# Minibinder design against a ParB/Sulfiredoxin domain-containing protein

The target is a ParB/Sulfiredoxin domain-containing protein from Aeromonas, or possibly one domain of it.

Target sequence: MPTIEFIKPISPETMIPALAIGIKEGEVETEMVTLQLSKIDQAWRKDRFSYSGLGGMDRKESKIRGVKNWISTYSKVHAPIIYITNNDPKNLFFVDGRHTTAFLTESGYKEAKFIIPSIQLNIILNSFA

Starting binder sequence: MEEIERKFKSGKLTVEELHQLSREMPPEEFQAFLEAYLKNLESRPKKDKGIIKFVKFLLKQFD

This is the structural model for those sequences.
């Protein structure tokens, strides 16, 4: 499997909804961390309406093909961005990167870099690293 | 359900309630719900900028 570079989007702190993580607008800070794709998938697939893996209702095959073609061309991809609510890792939500995550999992990658809120670092690492 | 409808009409749905609805409603139905809710929120004399921004964030997930 080819090695993939995970790129940080410009200003990911503006993409995470501050209200959803219980902090003031403009105070979001982010970190890029390595997480286990199987653990992410296990939690995410229970939200069948947002799940973009096999059998998920958000799955768009054109987006899966687009991610595949992009990675095949450039060997890099924007790191997915996630957060949780209520300090409960079962309440996992994507800001971006659902089809990227689905593609990597289905291609047999074991881990990927994710962008997360800094205030959720410990909870997210404990559940998904 | 009656509480959700009342909160929809009064513009009082919380972030957590909207996230829960996202897991309970089929995507097309949830998208229509959010579009209607956004119109309600934007029609109010005092606008809750935080929740409006959050509803717009959720709608962007359907792009």

All structures and effects described here come from computed models of the binding interface, not from measurements.

Step 1. The binder receives E16D+Q31K. E16, in its second helix, hydrogen-bonds to target N86, while Q31, in the third helix, has no lasting contact with the target. The result is superior by the score and becomes the best design so far, with both changes carried forward. D16 rests against N86, and K31 makes no stable contact. Elsewhere, binder R23 gives up its salt bridge to target D47 and its hydrogen bond to the L92 backbone, and binder K53 loses its salt bridge to target E25. The shorter acid is the likelier source of the gain, since it sits at the interface, but this step cannot separate the two changes.

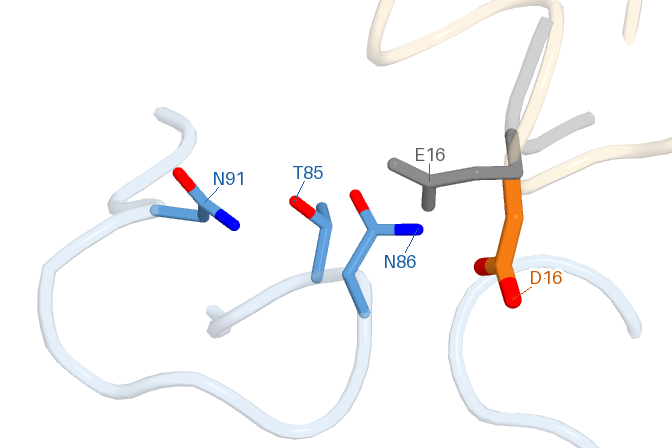
E16D beside target T85, N86 and N91, with the old side chain in gray, the new one in orange and target residues in blue. Throughout, dashed lines are the polar contacts of just the one model drawn; the discussion ignores those that don't recur across predictions.

Step 2. P26S replaces a proline in the loop between the binder's second and third helices, where it lies against target F49. The predicted loss is large, and the proline stays. S26 only grazes target M57. Binder P27 moves from F49 to M57, S22 takes up contact with F49, and the E24 backbone hydrogen-bonds to target R48. A small polar residue is probably a poor partner for the aromatic ring, and the loop settles differently.

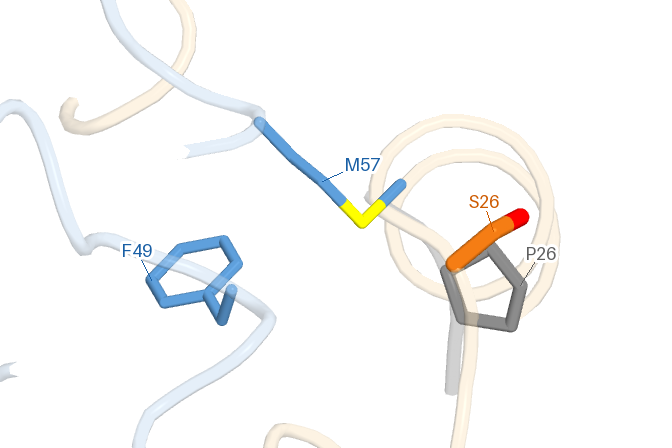
P26S with target F49 and M57.

Step 3. H19M alters a second-helix residue that hydrogen-bonds to target Y83 and sits against Y83, T85 and F93. This is predicted to be very harmful and is dropped. The model cannot place the variant on the target with confidence, so there are no new contacts to read. Methionine has neither the flat ring nor the polar nitrogens of histidine, and this site may need both.

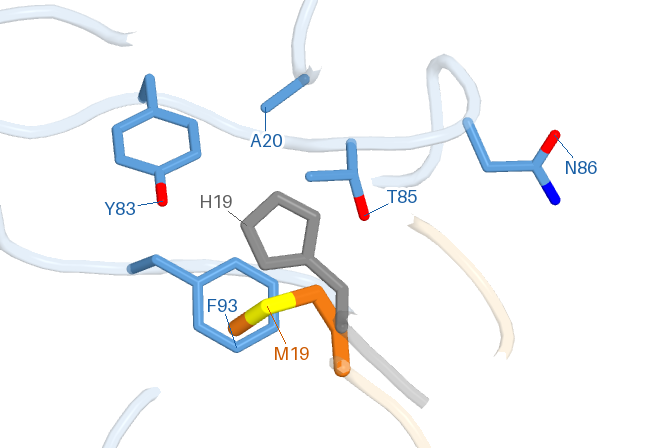
H19M among target A20, Y83, T85, N86 and F93.

Step 4. R23L+Q61S changes two binder helices at once. R23, in the second, lies along target D47 and N91 and hydrogen-bonds to T85. Q61, in the fourth, touches target F93. The pair is far inferior by the score, and neither change is kept. No reliable binding arrangement emerges. Leucine cannot make arginine's hydrogen bond, and serine may be too short to reach F93, so either could be responsible.

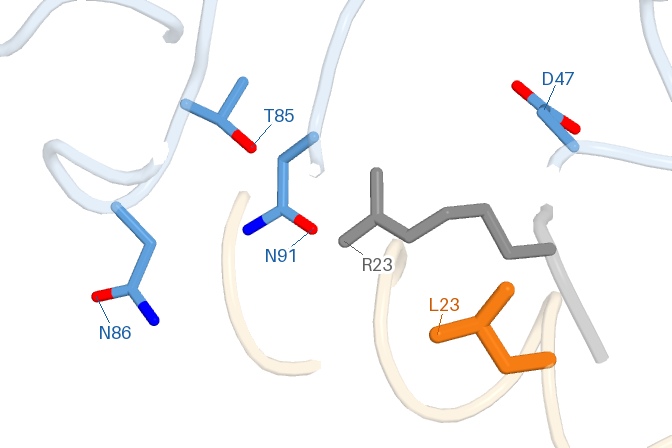
R23L with target D47, T85, N86 and N91.

Step 5. F57I swaps an aromatic residue in the binder's fourth helix for a branched aliphatic one. F57 contacts target P17, Y83, F93 and V95. The modelled interaction gets much weaker, so F57 remains. Of those partners, I57 reaches only P17. Binder L58 also leaves F93 and D16 leaves N86, while R23 turns from N91 to form a salt bridge with D47 and hydrogen bonds to the target backbone at K90 and L92. Isoleucine is hydrophobic, but apparently too small to span this patch.

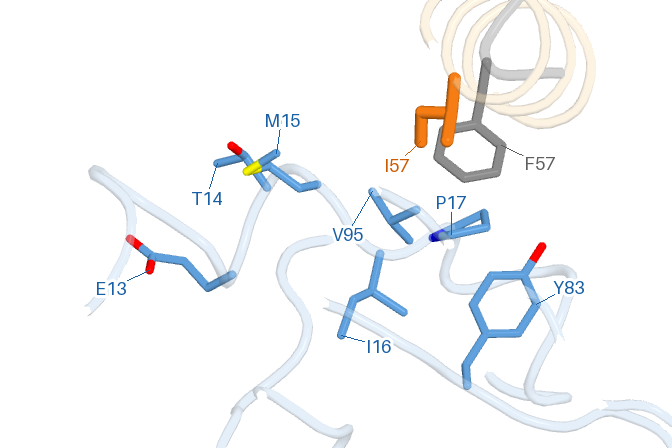
F57I near target E13 through P17, Y83 and V95.

Step 6. V15P puts proline near the start of the binder's second helix, where valine contacts target L19 and A20. The variant is predicted to bind much more tightly and becomes the best design so far. P15 keeps both contacts. Next to it, D16 gains a hydrogen bond to the backbone of target N86, and binder K53 regains its salt bridge to target E25. Proline is well suited to the first turn of a helix, and its rigidity may hold D16 in a better position while still offering a nonpolar surface.

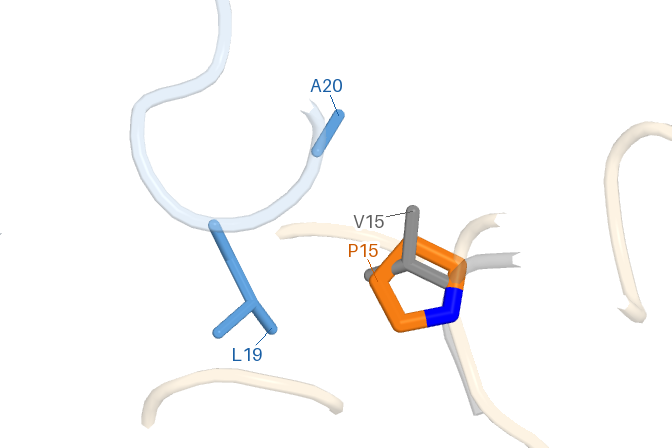
V15P next to target L19 and A20.

Step 7. P26V returns to the binder's loop proline, which still leans on target F49. The change is predicted to be harmless but brings no clear gain, so it is not carried forward. V26 makes only slight contact with F49. Taken with the serine in step 2, this suggests that a compact nonpolar side chain matters more here than the proline ring itself.

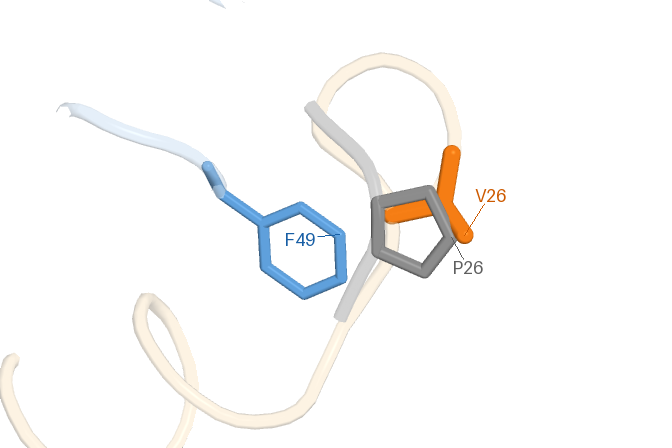
P26V beside target F49.

Step 8. H19F exchanges the binder's histidine, with its hydrogen bond to target Y83 and its contacts with Y83, T85 and F93, for another aromatic residue. A large predicted loss follows, and H19 is retained. The variant's position on the target is uncertain. Since phenylalanine fares poorly, as methionine did, a ring alone seems insufficient. The site probably needs histidine's hydrogen bond, its particular size, or both.

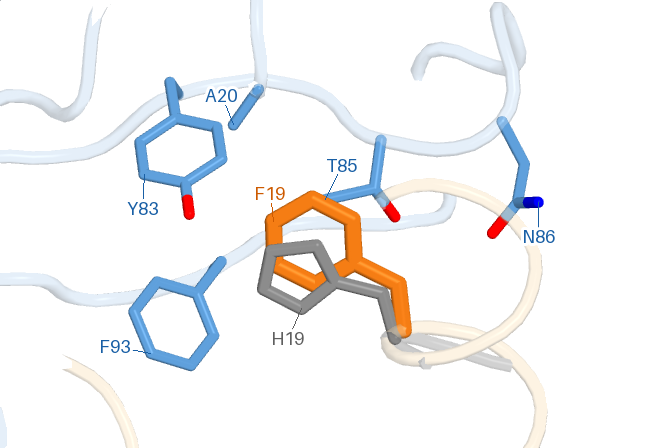
H19F, overlaid on the earlier design's pose, with target A20, Y83, T85, N86 and F93.

Step 9. D16E restores the binder's original glutamate. D16 now nestles against target N86, with hydrogen bonds involving the backbone of each residue. The score rates the variant far inferior, and aspartate stays. E16 still touches and hydrogen-bonds to N86, but the backbone bonds are gone. Binder R23 loses its hydrogen bond to target T85 and switches to D47 and the K90 and L92 backbone, while binder Q61 leaves target F93. The charge is unchanged, so the extra length is the likely problem, which also supports E16D as the useful change in step 1.

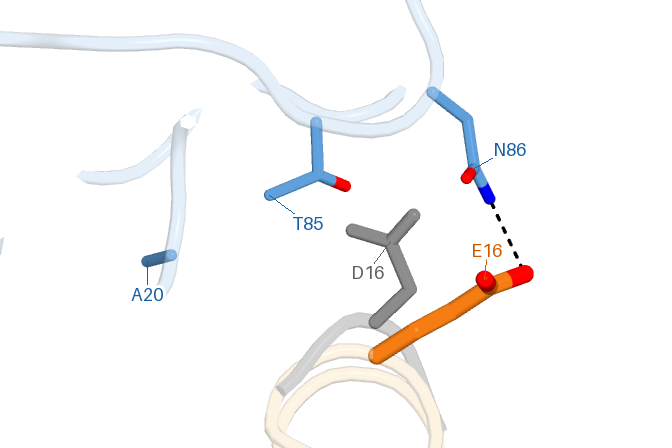
D16E with target A20, T85 and N86.

Step 10. D16E+R23Y pairs that same change with an aromatic residue at binder position 23. D16 is bonded to target N86, and R23 lies along target D47 and N91 while hydrogen-bonding to T85 and N86. Predicted binding is much weaker, and both changes are discarded. The model finds no convincing placement for the binder. Tyrosine may be unable to reproduce arginine's hydrogen bonds, but D16E is already costly alone, so the share due to R23Y is unknown.

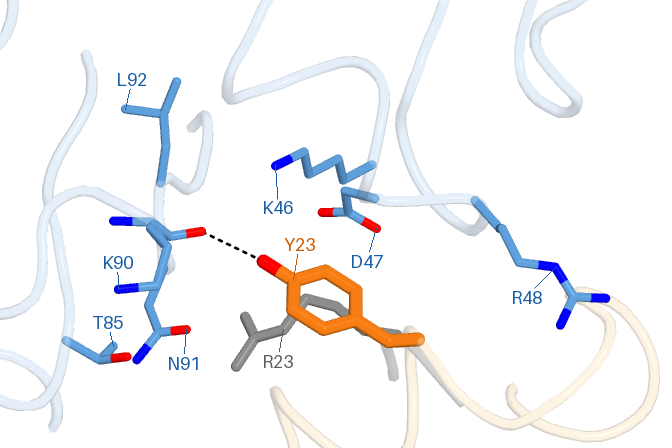
R23Y among target K46, D47, R48, T85, K90, N91 and L92.

Step 11. R23L+E24M makes two neighbours in the binder's second helix nonpolar. R23 has the same polar partners as before, and E24 only brushes target F49. Together the changes are predicted to be very harmful and are set aside. Again the complex cannot be modelled with confidence. Every variant lacking R23 has had this result, which points to a need for its long, hydrogen-bonding side chain, although each also carried a second change.

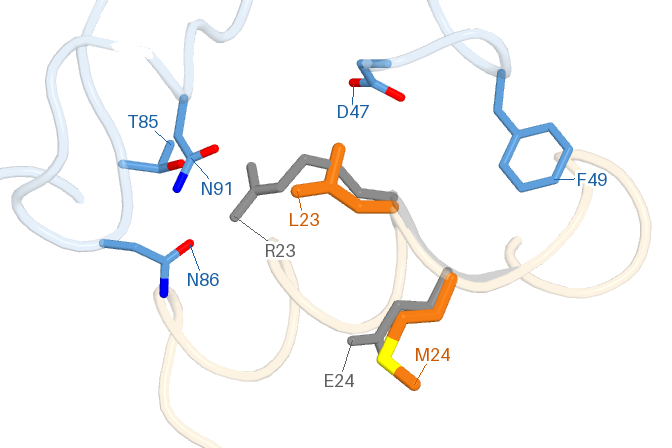
R23L+E24M, overlaid on the earlier design's pose, with target D47, F49, T85, N86 and N91.

Step 12. F57V shortens the binder residue that now covers target P17, F93 and V95. The modelled interaction weakens sharply, and phenylalanine is kept. V57 holds on to P17 alone. Binder K53 gains a hydrogen bond to the backbone of target T14, and binder Q61 meets target R98, but these do not make up the loss. As with isoleucine, the smaller side chain seems unable to reach the strand residues F93 and V95.

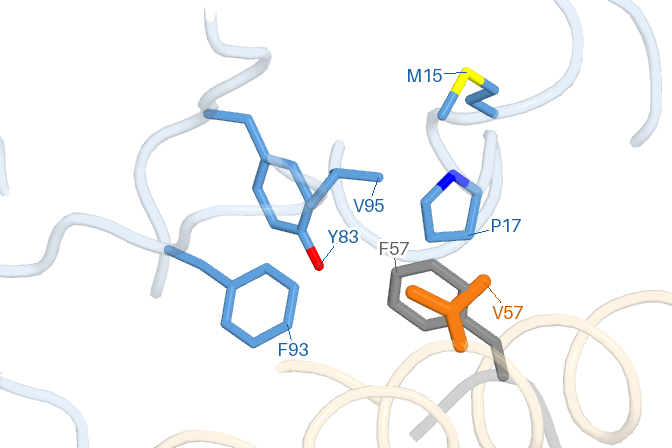
F57V with target M15, P17, Y83, F93 and V95.

Step 13. P26M+K53E replaces the binder's loop proline, which rests on target F49, and reverses the charge of the fourth-helix lysine that pairs with target E25. The outcome is a large predicted loss, so the best design so far stands. M26 still contacts F49, but E53 has no stable partner. Binder D16 also loses its hydrogen bond to the target N86 backbone, and R23 its bond to T85. Putting an acid near E25 is the more obvious suspect, though the bulkier methionine could contribute.

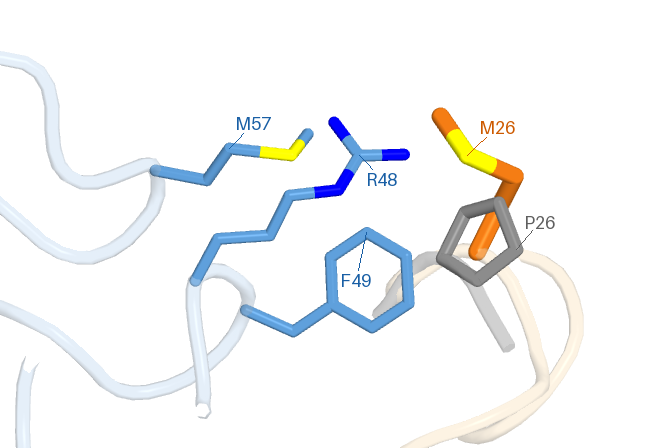
P26M near target R48, F49 and M57.

Step 14. D16K puts a long, positive side chain in place of the binder aspartate bonded to target N86. This design is predicted to bind far more weakly and is not kept. K16 touches N86 without hydrogen-bonding to it. Binder P15 loses target A20, F57 loses F93, and R23 again trades T85 for D47 and the K90 and L92 backbone. Because glutamate also does poorly, charge reversal need not be the cause, and length may matter as much.

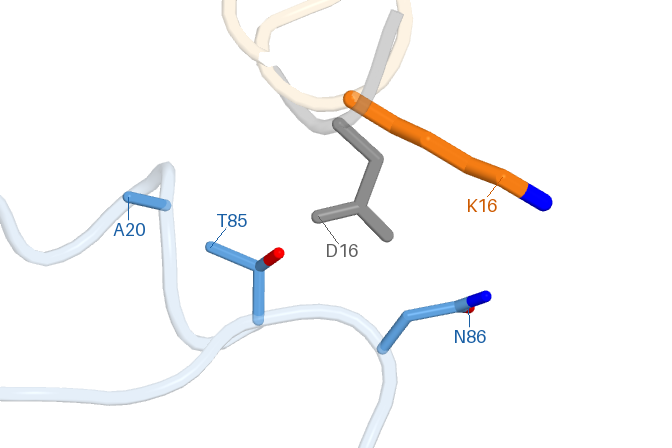
D16K with target A20, T85 and N86.

Step 15. E17M+E24A removes two acids from the binder's second helix. E17 makes only marginal contact with target N86, as E24 does with F49. By the score the variant is much inferior, and both glutamates remain. M17 has no persistent contact, and A24 still just skims F49. Binder D16 loses its packing and a hydrogen bond with N86, while R23 leaves target T85 for a D47 salt bridge, the K90 backbone and F93. The changed residues' own contacts do not explain the loss. One or both changes may act indirectly, by shifting the helix.

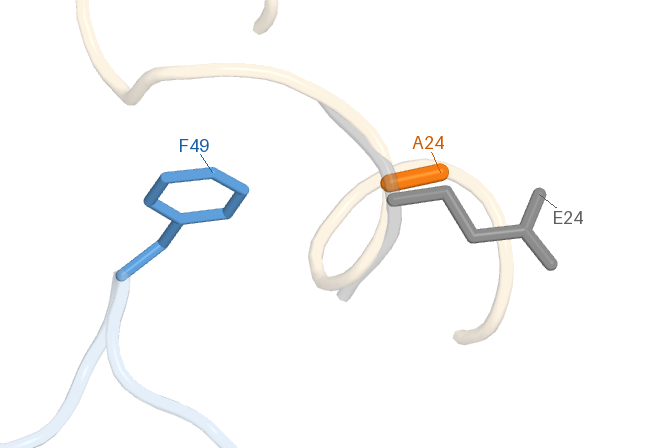
E24A beside target F49.

Step 16. D16Q substitutes a neutral amide for the binder aspartate that hydrogen-bonds with target N86. The change is predicted to be strongly harmful and is dropped. Q16 contacts N86 but forms no hydrogen bond to it. Binder R23 once more moves from T85 to D47 and the K90 and L92 backbone, and Q61 loses target F93. Longer residues that are negative, positive and neutral have all fallen short here, suggesting that aspartate's short reach is what fits.

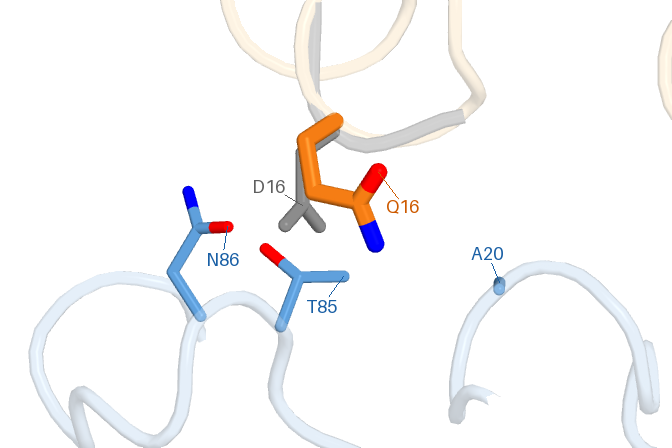
D16Q with target A20, T85 and N86.

The best design overall is the one from step 6, carrying V15P+E16D+Q31K. It is predicted to bind much more tightly than the starting binder, and its interface is modelled with confidence.

Final binder sequence: MEEIERKFKSGKLTPDELHQLSREMPPEEFKAFLEAYLKNLESRPKKDKGIIKFVKFLLKQFD

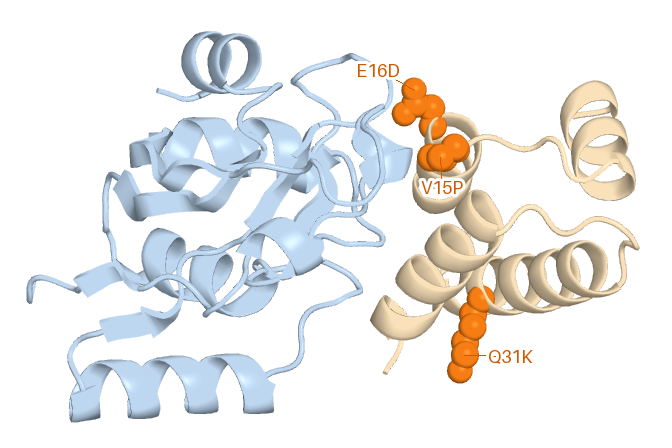
The whole final complex, with the target in pale blue, the binder in pale orange and side chains that differ from the start as orange spheres.

Against this target, the predictions favor a precise polar fit along the binder's second helix. That means proline at 15 against target L19 and A20, a short aspartate at 16 bonded to N86, and histidine at 19 bonded to Y83 and seated against T85 and F93. Arginine at 23, reaching target T85 and N86, also appears important, though it was never changed alone. Its alternative salt bridge to D47 recurs in designs with weaker predicted binding, so that extra charge pair is not a sign of improvement.

On the fourth helix, the predictions favor a large aromatic residue at 57, spanning target P17, F93 and V95. Binder I51, F54, L58 and Q61 extend that contact across target L19, P17, A20 and F93, and lysine at 53 complements E25. In the loop, a compact nonpolar residue at 26, proline or valine, suits target F49, which P27 also touches.

The models argue against longer side chains at binder position 16, methionine or phenylalanine at 19, serine at 26 and smaller branched residues at 57. On evidence from paired changes only, they also discourage replacing R23, placing an acid at 53, or removing E17 and E24 together.